# Reading a nanobody's interface with a cytochrome c domain protein

The target is a Planctomycete-type cytochrome c domain-containing protein from Chromatiaceae: MKTTMNASVIVLPLAMCLSACGQQPNVTFKKDVQPILNTHCAECHLKGGQGFEASGFLVESYESVMKGTKFGPVVVAGDPLSSSLYRLVAGEVDQSIRMPHGKDPISETQIATIEQWIEQGAKKD

The starting binder is a 115-residue nanobody: EVQLVESGGGLVQAGESLRLSCAASGSISSFFSMGWYRQPPGKQREGVAAIYRGRGTLYAESVKGRFAISKANAKNTVYLQMNSLRPEDTAVYYCKVLLQNVYYWGQGTQVTVSS

Predicted structure:
């Protein structure tokens, strides 16, 4: 005697649009910060770059950014004022060490994105 | 467009207090952040204190325990209470806000602390 029970339950996924109306996405590394770093910092801060050779700072991944330089972290999660990544791109340091070095400053909108990311906890996703 | 007007600067002796005010032309409850920055003579502008919307306050290490940032939403005003002032606090103090991913700056107010 073979007993077969077939139950098909169709569960409609909840529309993500409803969640998005009340929950603006936080600023994240992958979506918002990595593109800025790829555009403006990677020439010098990937392996073989002059900035990497000087400081050990790699911008290639979340993990490398959070590891920081040979002198220590550049991001203090939750604290943009203490984070040298923010201060360096915002020009709140001696002009000779401002970043990007030897290039025009990144835009104020891009600086604001980095500040918001750090304040919100410097999250990967 | 947000306009910011700082006031309350002046000349004081070391150990005295000052309170800076930053009056905004828009509702400060909508700002993502509000903060105070300073530029000492011959040096780069540096962050002093900030309030982030819905979050606590942050301070530069050099001013922790001496300075207090606050706001009055009904007056659209951000304050910086500066206690136990030192000569190294001498600077032009600027108000800065962040609204909709755009920074707005005030014109600055001079604070001079004599020993």
């Amino acid at each position: 005697m073979k007993t077969t029970m077939n139950a098909s339950v169709i569960v409609l996924p909840l529309a993500m649009c409803l969640s998005a109306c009340g929950q603006q996405p936080n600023v994240t590394f992958k979506k918002d910060v990595q593109p800025i770093l790829n555009t403006h910092c990677a020439e010098c801060h990937l392996k073989g770059g002059q900035g990497f050779e000087a400081s050990g700072f790699l911008v290639e991944s979340y993990e490398s950014v959070m590891k920081g330089t040979k002198f220590g972290p550049v991001v203090v999660a939750g604290d943009p004022l203490s984070s040298s990544l923010y201060r360096l791109v915002a020009g709140e340091v001696d002009q000779s060490i401002r970043m990007p070095h030897g290039k025009d400053p990144i835009s104020e909108t891009q600086i604001a994105t980095i500040e918001q990311w750090i304040e919100q906890g410097a999250k990967k996703d | 467009e947000v306009q910011l007007v700082e006031s309350g600067g002046g000349l004081v002796q070391a150990g005295e207090s000052l309170r800076l005010s930053c009056a905004a032309s828009g509702s400060i409850s909508s700002f993502f952040s509000m903060g105070w920055y300073r530029q000492p003579p011959g040096k780069q502008r540096e962050g002093v204190a900030a309030i982030y919307r819905g979050r606590g306050t942050l301070y530069a290490e050099s001013v922790k325990g001496r300075f207090a940032i606050s706001k009055a939403n009904a007056k659209n005003t951000v304050y910086l209470q500066m206690n136990s002032l030192r000569p190294e606090d001498t600077a032009v103090y600027y108000c800065k806000v962040l609204l909709q991913n755009v920074y707005y700056w005030g014109q600055g107010t001079q604070v001079t602390v004599s020993s």

The site centers on a target helix bearing E108, A112, E115, Q116 and E119, with the acidic D79 and E92 nearby. The binder's CDR3 meets this helix through K96, L98, N101 and Y103, joined by F32 of CDR1 and Y52 and R55 of CDR2. Framework residues Y37 and Q44 rest against the target's E92–D94 loop.

All structures and binding effects here are computed predictions, and none has been measured. Numbering runs sequentially along each chain, without an antibody scheme. Each variant is made from, and compared with, the best design so far, called the parent. Residues belong to the binder unless marked as the target's.

## 1. L58R/Y59S

The L58R/Y59S variant has enhanced predicted binding. In CDR2, L58 only rested against target D79. Arginine keeps that contact, hydrogen-bonds to the backbone of target G78 and forms a salt bridge with target E119. Position 59 grazes target L81 either way. Elsewhere, Y37 loses its hydrogen bond to target Y86, and N101 leaves target T109.

A positive charge among carboxylates is the likeliest source of the gain, though neither substitution is tested alone. Both carry forward.

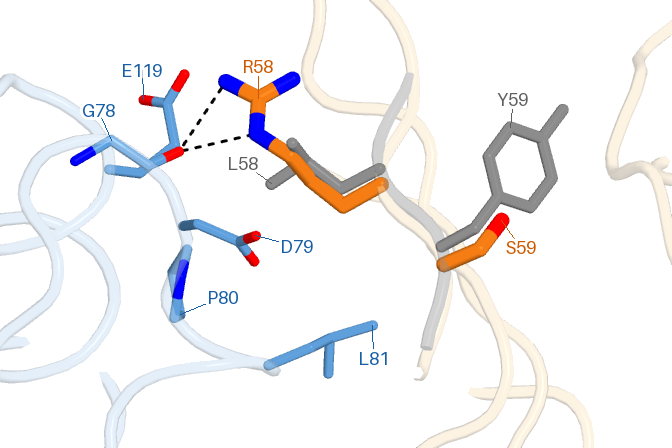
L58R/Y59S, with old side chains gray, new ones orange, and target G78, D79, L81 and E119 blue. These views use one predicted model apiece and draw its polar contacts as dashes; the text follows the consensus of the predictions, so the two can differ.

## 2. S30D/F32L/Y52H/R55F

S30D/F32L/Y52H/R55F is predicted to bind far more loosely, with no reliable placement on the target. In the parent, Y52 hydrogen-bonds to target E115 and R55 pairs with target E119. Phenylalanine cannot replace that salt bridge, and D30 adds negative charge to a binder facing an acidic site. Either may contribute.

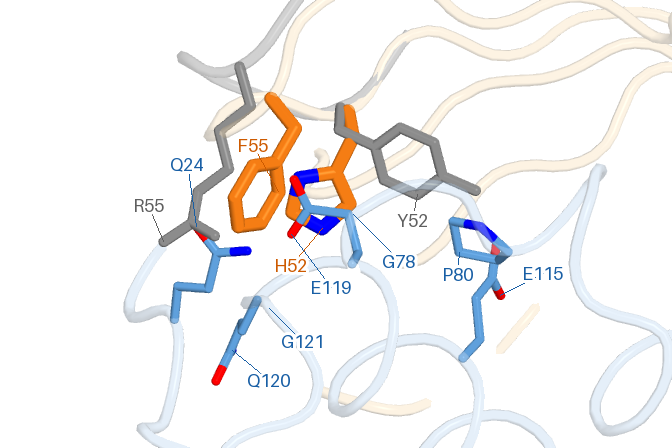
Y52H and R55F laid onto the parent's pose, near target P80, E115 and E119.

## 3. F32S/S33Y/Y52S/Q100R

With F32S/S33Y/Y52S/Q100R in place, the modelled binder falls far short of the parent and finds no convincing pose. The serines remove two rings, F32 against target Q24 and Y52 against target P80, E115 and E119. A new ring at position 33 apparently cannot compensate.

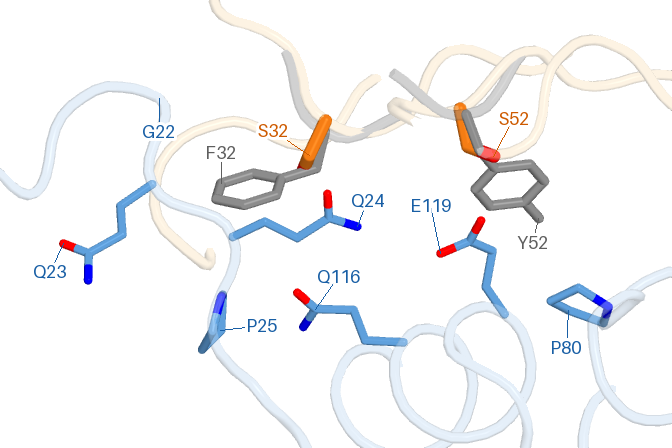
Y52S and F32S overlaid on the parent's pose, with target Q24, P80 and E119.

## 4. S33T/R58L/Q100N

In this model, S33T/R58L/Q100N leaves the binder much worse at binding, with its position uncertain. S33 and Q100 make little or no contact in the parent. The clearest chemical loss is at position 58, where leucine cannot supply arginine's polar bonds to target G78 and E119.

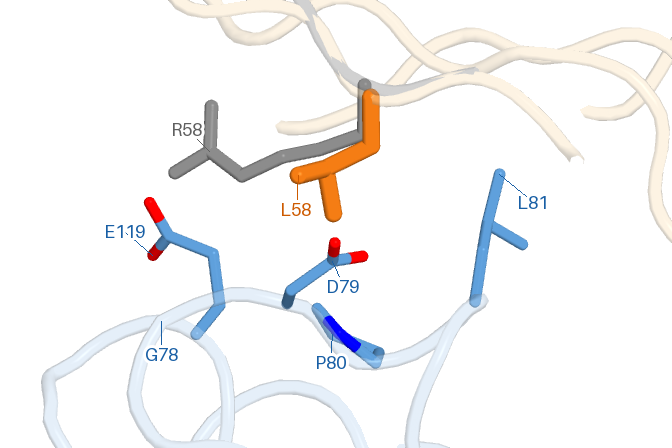
R58L placed on the parent's pose, beside target G78, D79 and E119.

## 5. S33T/S59Y/Q100N

In the computed complex, S33T/S59Y/Q100N binds far less favorably than the parent, again without a dependable pose. R58 is intact this time, so its loss need not be the whole explanation for variant 4. S59 only brushes target L81, and the parent's contacts do not explain so large a drop.

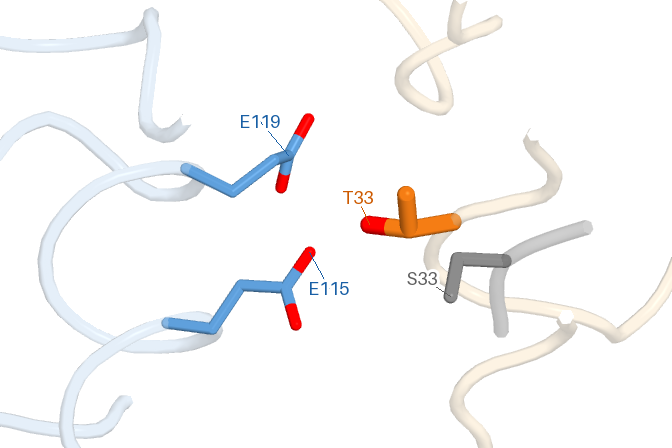
S33T beside target E115 and E119.

## 6. S30H/A50S/R58F/N101D

For S30H/A50S/R58F/N101D, predicted binding is greatly diminished, and no clear pose emerges. S30 and A50 are marginal in the parent, whereas R58 pairs with target E119 and N101 hydrogen-bonds to target Q116. Removing a positive charge while adding a negative one probably suits this acidic surface poorly.

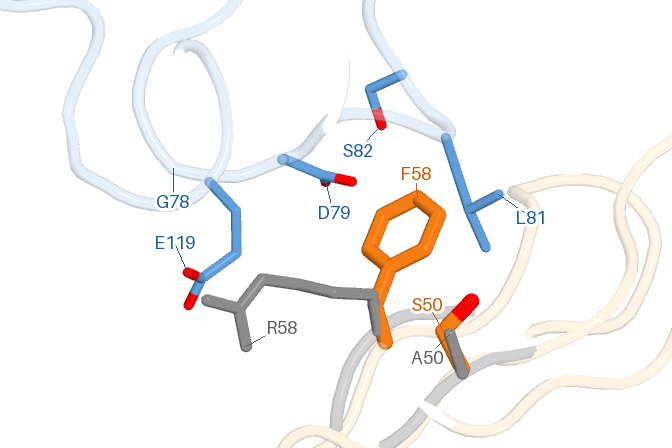
R58F and A50S laid onto the parent's pose, near target D79, L81 and E119.

## 7. F32H/R53K

F32H/R53K is predicted to bind about as well as the parent, which is retained. H32 gives up packing against target Q24 and only skims target Q116, while K53 loses arginine's contacts with target G22. The R58 salt bridge to target E119 also disappears, as Y103 gains packing against target E115. These particular contacts therefore seem dispensable or replaceable.

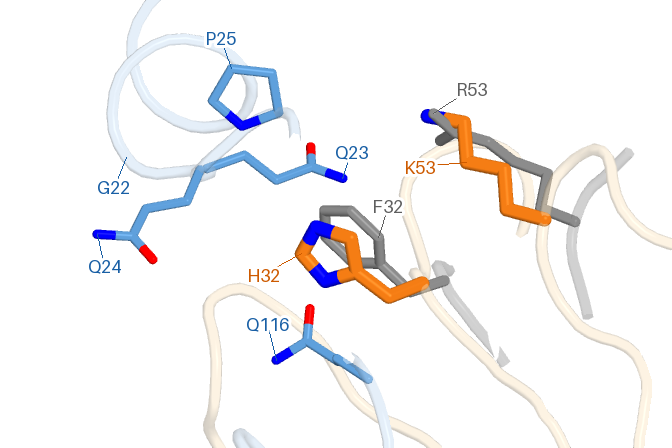
F32H/R53K with target G22, Q24 and Q116.

## 8. L98K/Y103N

With L98K/Y103N, the binder is expected to underperform the parent by a wide margin, and it cannot be placed reliably. Between them, L98 and Y103 cover target E108, I111, A112 and Q116, and the tyrosine hydrogen-bonds to target E115. Losing that cover plausibly outweighs any benefit from lysine's positive charge.

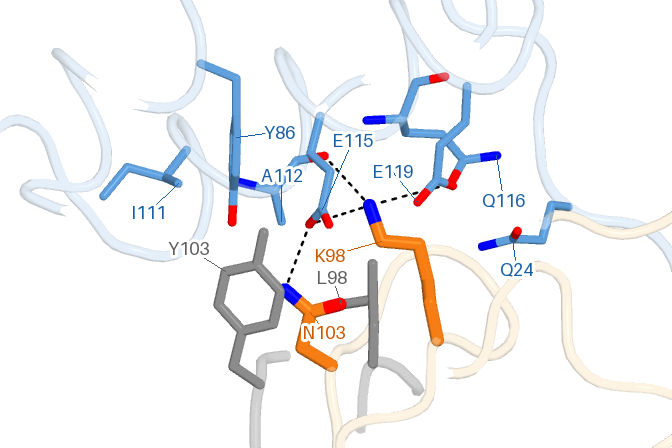
L98K/Y103N near target I111, A112, E115 and Q116.

## 9. F32L/L98V/N101Y/Y103R

F32L/L98V/N101Y/Y103R leaves the modelled binder worse at binding. Several new contacts look attractive: R103 forms salt bridges with target E92 and E108 and hydrogen-bonds to target Y86, while Y101 lies against target P25, A112, T113 and Q116. K96 trades its bond to target Y86 for a salt bridge with target E115.

However, the smaller L32 and V98 scarcely reach the target, and their lost packing may outweigh the gains. New contacts alone do not guarantee a better design.

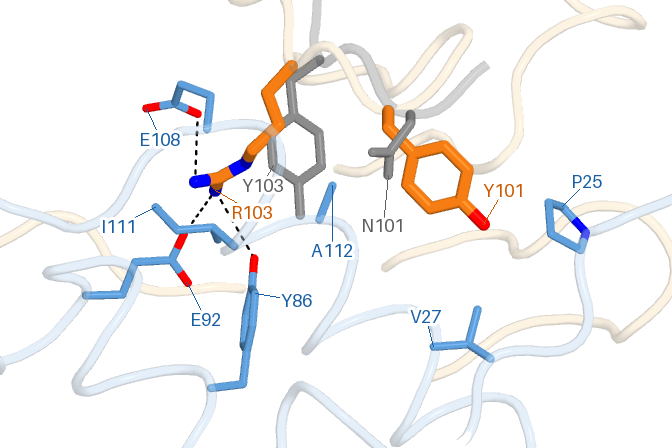
Y103R and N101Y with target P25, Y86, E92 and E108.

## 10. F32Q/R58K/K96G/Y103T

F32Q/R58K/K96G/Y103T is computed to bind far less favorably, with no settled pose. Glycine removes the side chain with which K96 hydrogen-bonds to target Y86, and threonine is probably too short to cover the helix as Y103 does. K58 keeps its charge, but the other substitutions obscure whether lysine could serve there.

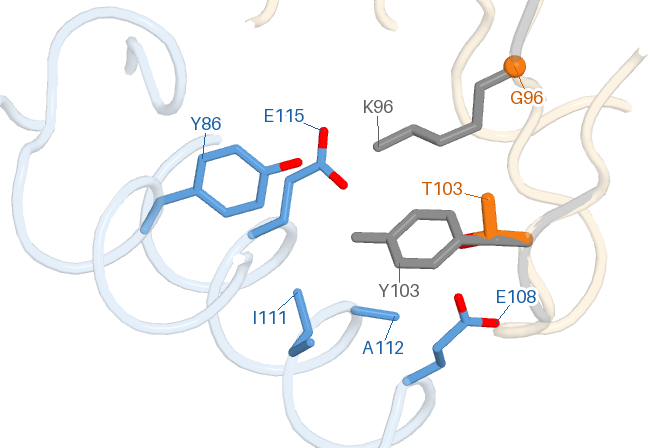
Y103T and K96G overlaid on the parent's pose, near target Y86, E108 and E115.

## 11. R53N/L98N/N101R

R53N/L98N/N101R enhances predicted binding. N98 exchanges leucine's packing against target A112 and Q116 for a hydrogen bond to target E115. R101 gives up asparagine's bond to target Q116, but lies against target T113 and reaches a new salt-bridge partner, target D32. N53 makes no lasting contact.

Hydrogen bonds also appear from S33 to target E115, Y37 to target Y86, and R55 to the backbone of target E119. Better polar pairing across the site may explain the gain. All three substitutions enter the new parent.

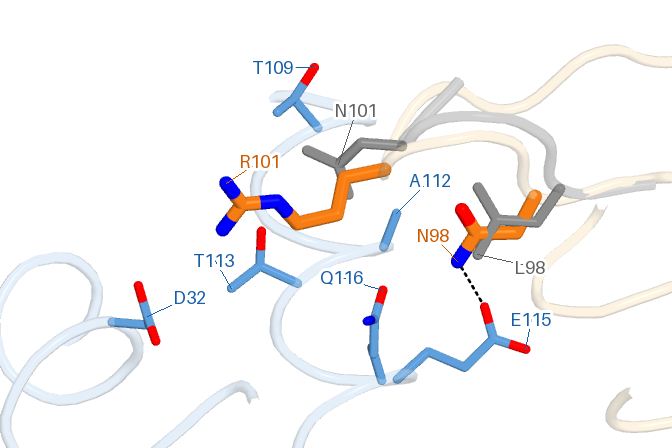
N101R and L98N with target D32, T113 and E115.

## 12. F31M/F32K/K96D/N98R

F31M/F32K/K96D/N98R is expected to bind much more loosely, and its placement is unresolved. The parent's F32 now nestles against target Q24, Q116, E119 and Q120, so there is considerable packing to lose. K96D reverses a charge near target E115, and arginine may be too long for the space N98 occupies.

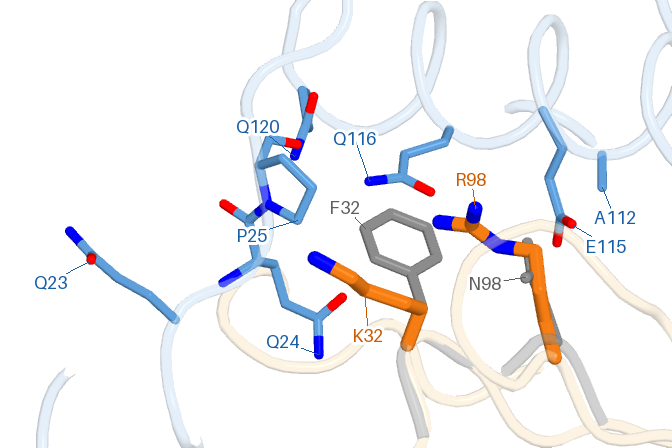
N98R and F32K placed on the parent's pose, with target Q24, E115, Q116 and Q120.

## 13. F31T/R55K/R58F/Y103E

Carrying F31T/R55K/R58F/Y103E, the binder trails the parent badly in predicted binding and has no trustworthy pose. Both arginines that pair with target E119 are replaced, and glutamate takes the place of a ring lying against target E108 and E115. Weaker attraction combined with new repulsion is a reasonable reading.

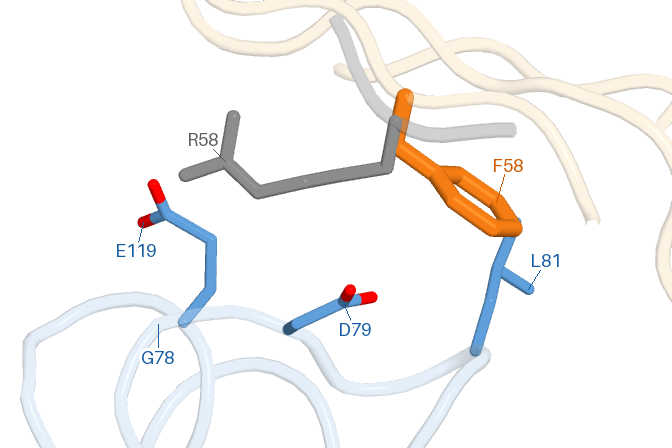
R58F laid onto the parent's pose, beside target G78, D79 and E119.

## 14. S33T/N53R/Q100N/Y103H

In this model, S33T/N53R/Q100N/Y103H makes the binder better at binding. H103 preserves tyrosine's packing against target E108, I111 and A112, and hydrogen-bonds to target E108 as well as E115. T33 keeps serine's bond to target E115 and, with its extra methyl group, adds packing there and against target E119. The restored R53 makes a backbone hydrogen bond to target E119, while N100 remains peripheral.

Y52 shifts its hydrogen bond from target E115 to the backbone of target L81, and Y37 loses its bond to target Y86. All four substitutions carry forward. Notice that S33T/Q100N also appeared in variants 4 and 5: a poor combination does not rule out each of its parts.

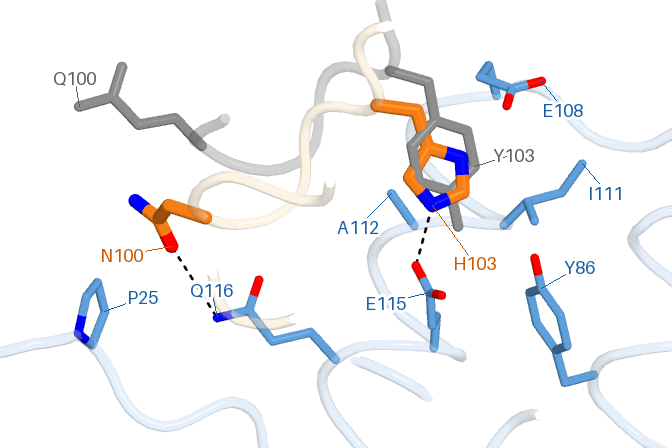
Y103H and Q100N near target P25, E108, E115 and Q116.

## 15. F32Y/R101P

In the modelled complex, F32Y/R101P binds far less favorably than the parent. Proline sits against target A112, T113 and Q116, but loses the salt bridge to target D32 and the backbone hydrogen bond to target Q116. It has neither a charge nor a backbone NH. Y32, though only a hydroxyl larger, loses phenylalanine's contacts with target Q24, Q116 and Q120. Either substitution could drive the decline.

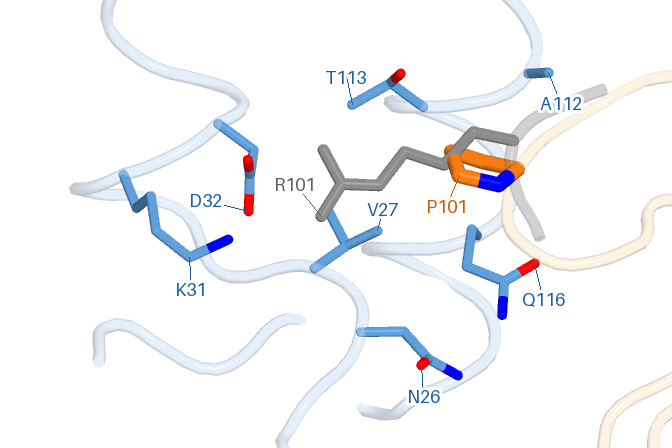
R101P with target V27, D32, A112 and Q116.

## 16. F32M/R53G/R101Y/H103E

Predicted binding is sharply diminished for F32M/R53G/R101Y/H103E, which has no well-defined pose. Y101 cannot form the salt bridge to target D32, and E103 puts a carboxylate where histidine bonded to target E108 and E115. Charge mismatch is a likely factor, perhaps compounded by a more flexible CDR2 with G53.

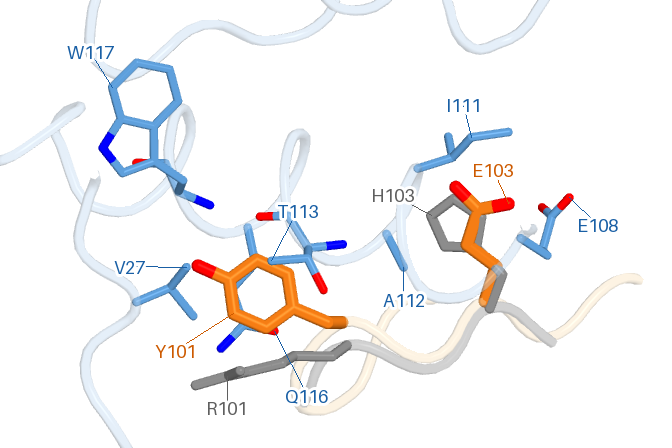
R101Y and H103E overlaid on the parent's pose, near target V27, E108 and Q116.

## 17. R58A/N98Y/R101N

R58A/N98Y/R101N is predicted to bind far more loosely, with no credible placement. It removes two salt bridges, from R58 to its current partner, target D79, and from R101 to target D32. Tyrosine may also crowd the spot where N98 hydrogen-bonds to target E115 and the backbone of target A112.

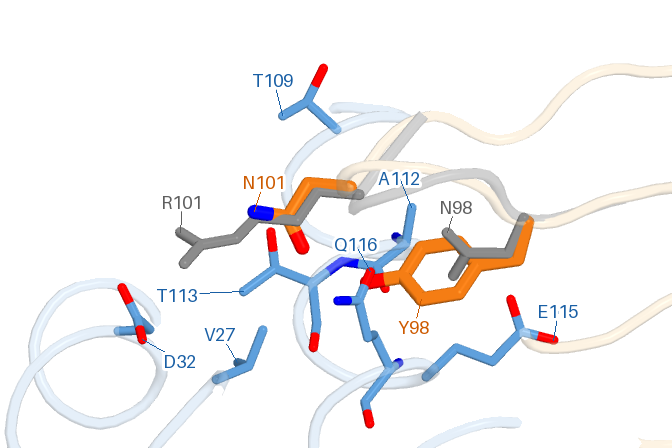
R101N and N98Y placed on the parent's pose, with target D32, A112 and E115.

## 18. R55Q/N100H/R101N/H103Y

With R55Q/N100H/R101N/H103Y in place, computed binding falls far below the parent's. Q55 loses arginine's hydrogen bonds to the backbone of target E119 and Q120, and N101 no longer reaches target D32. R53 also loses its bond to target E119, and H100 makes no stable contact. Y103 sits much as it did in earlier parents, so the two missing arginines are the stronger suspects.

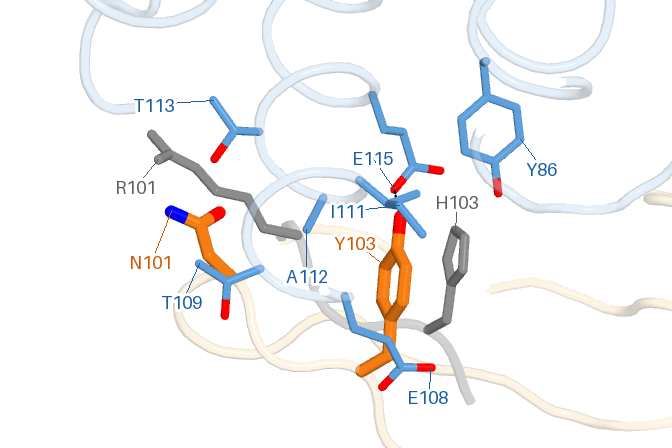
R101N and H103Y near target E108, A112, T113 and E115.

## 19. F32H/Y52L

F32H/Y52L leaves the binder worse at binding in this model. L52 still touches target E119, but loses tyrosine's packing against target D79 and P80 and its hydrogen bond to target L81. H32 bonds to target Q116 while releasing target Q24 and Q120, and R55 loses its contacts with target G78 and Q120. F32H was tolerated in variant 7, which points toward Y52L, although both the parent and the accompanying substitution differed there.

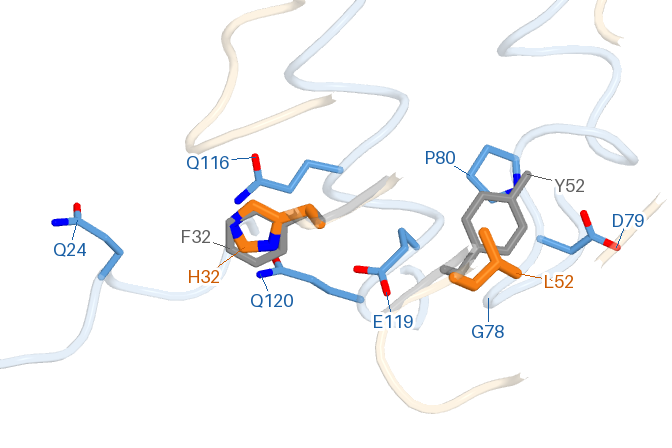
F32H/Y52L with target D79, P80, Q116 and E119.

## The resulting design

The best design overall is variant 14: EVQLVESGGGLVQAGESLRLSCAASGSISSFFTMGWYRQPPGKQREGVAAIYRGRGTRSAESVKGRFAISKANAKNTVYLQMNSLRPEDTAVYYCKVNLNRVHYWGQGTQVTVSS

It differs from the start by S33T/L58R/Y59S/L98N/Q100N/N101R/Y103H. Its predicted binding is far better than the starting design's, with moderate confidence in the modelled interface.

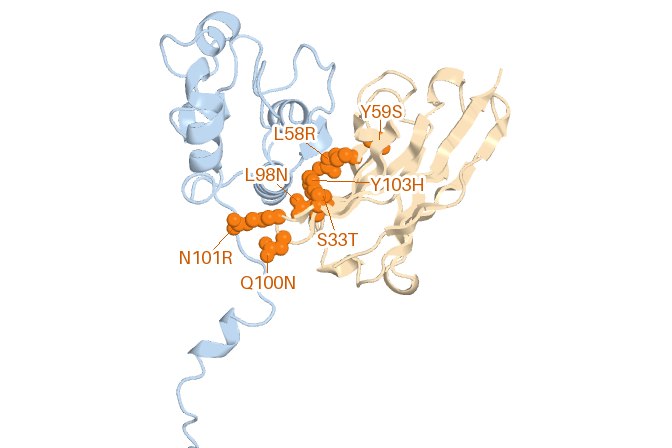
The whole final complex, with the target pale blue, the binder pale orange and side chains that differ from the start as orange spheres.

## What this target wants from a binder

The predictions favor well-placed positive charges and hydrogen-bond donors around the target's acidic helix. Because every variant combines substitutions, the preferences at individual positions are inferences.

At the edges, they favor arginine's reach: R58 to target D79, R101 to target D32, and R55 to the backbone of target E119 and Q120. In the center, they favor the compact polar T33 and N98 around target E115, with K96 supplying a counter-charge. Position 103 suits a ring that both packs and hydrogen-bonds, histidine in the best design. F32 and Y52 provide aromatic packing, while Y37, Q44 and W105 extend the interface into the framework.

The predictions argue against adding acidic residues, especially at 96, 101 and 103, removing the arginines at 55, 58 and 101, replacing Y52, or putting long or bulky side chains at 98. Extra positive charge does not appear sufficient by itself: the favored designs give it a specific partner while keeping the aromatic packing in place.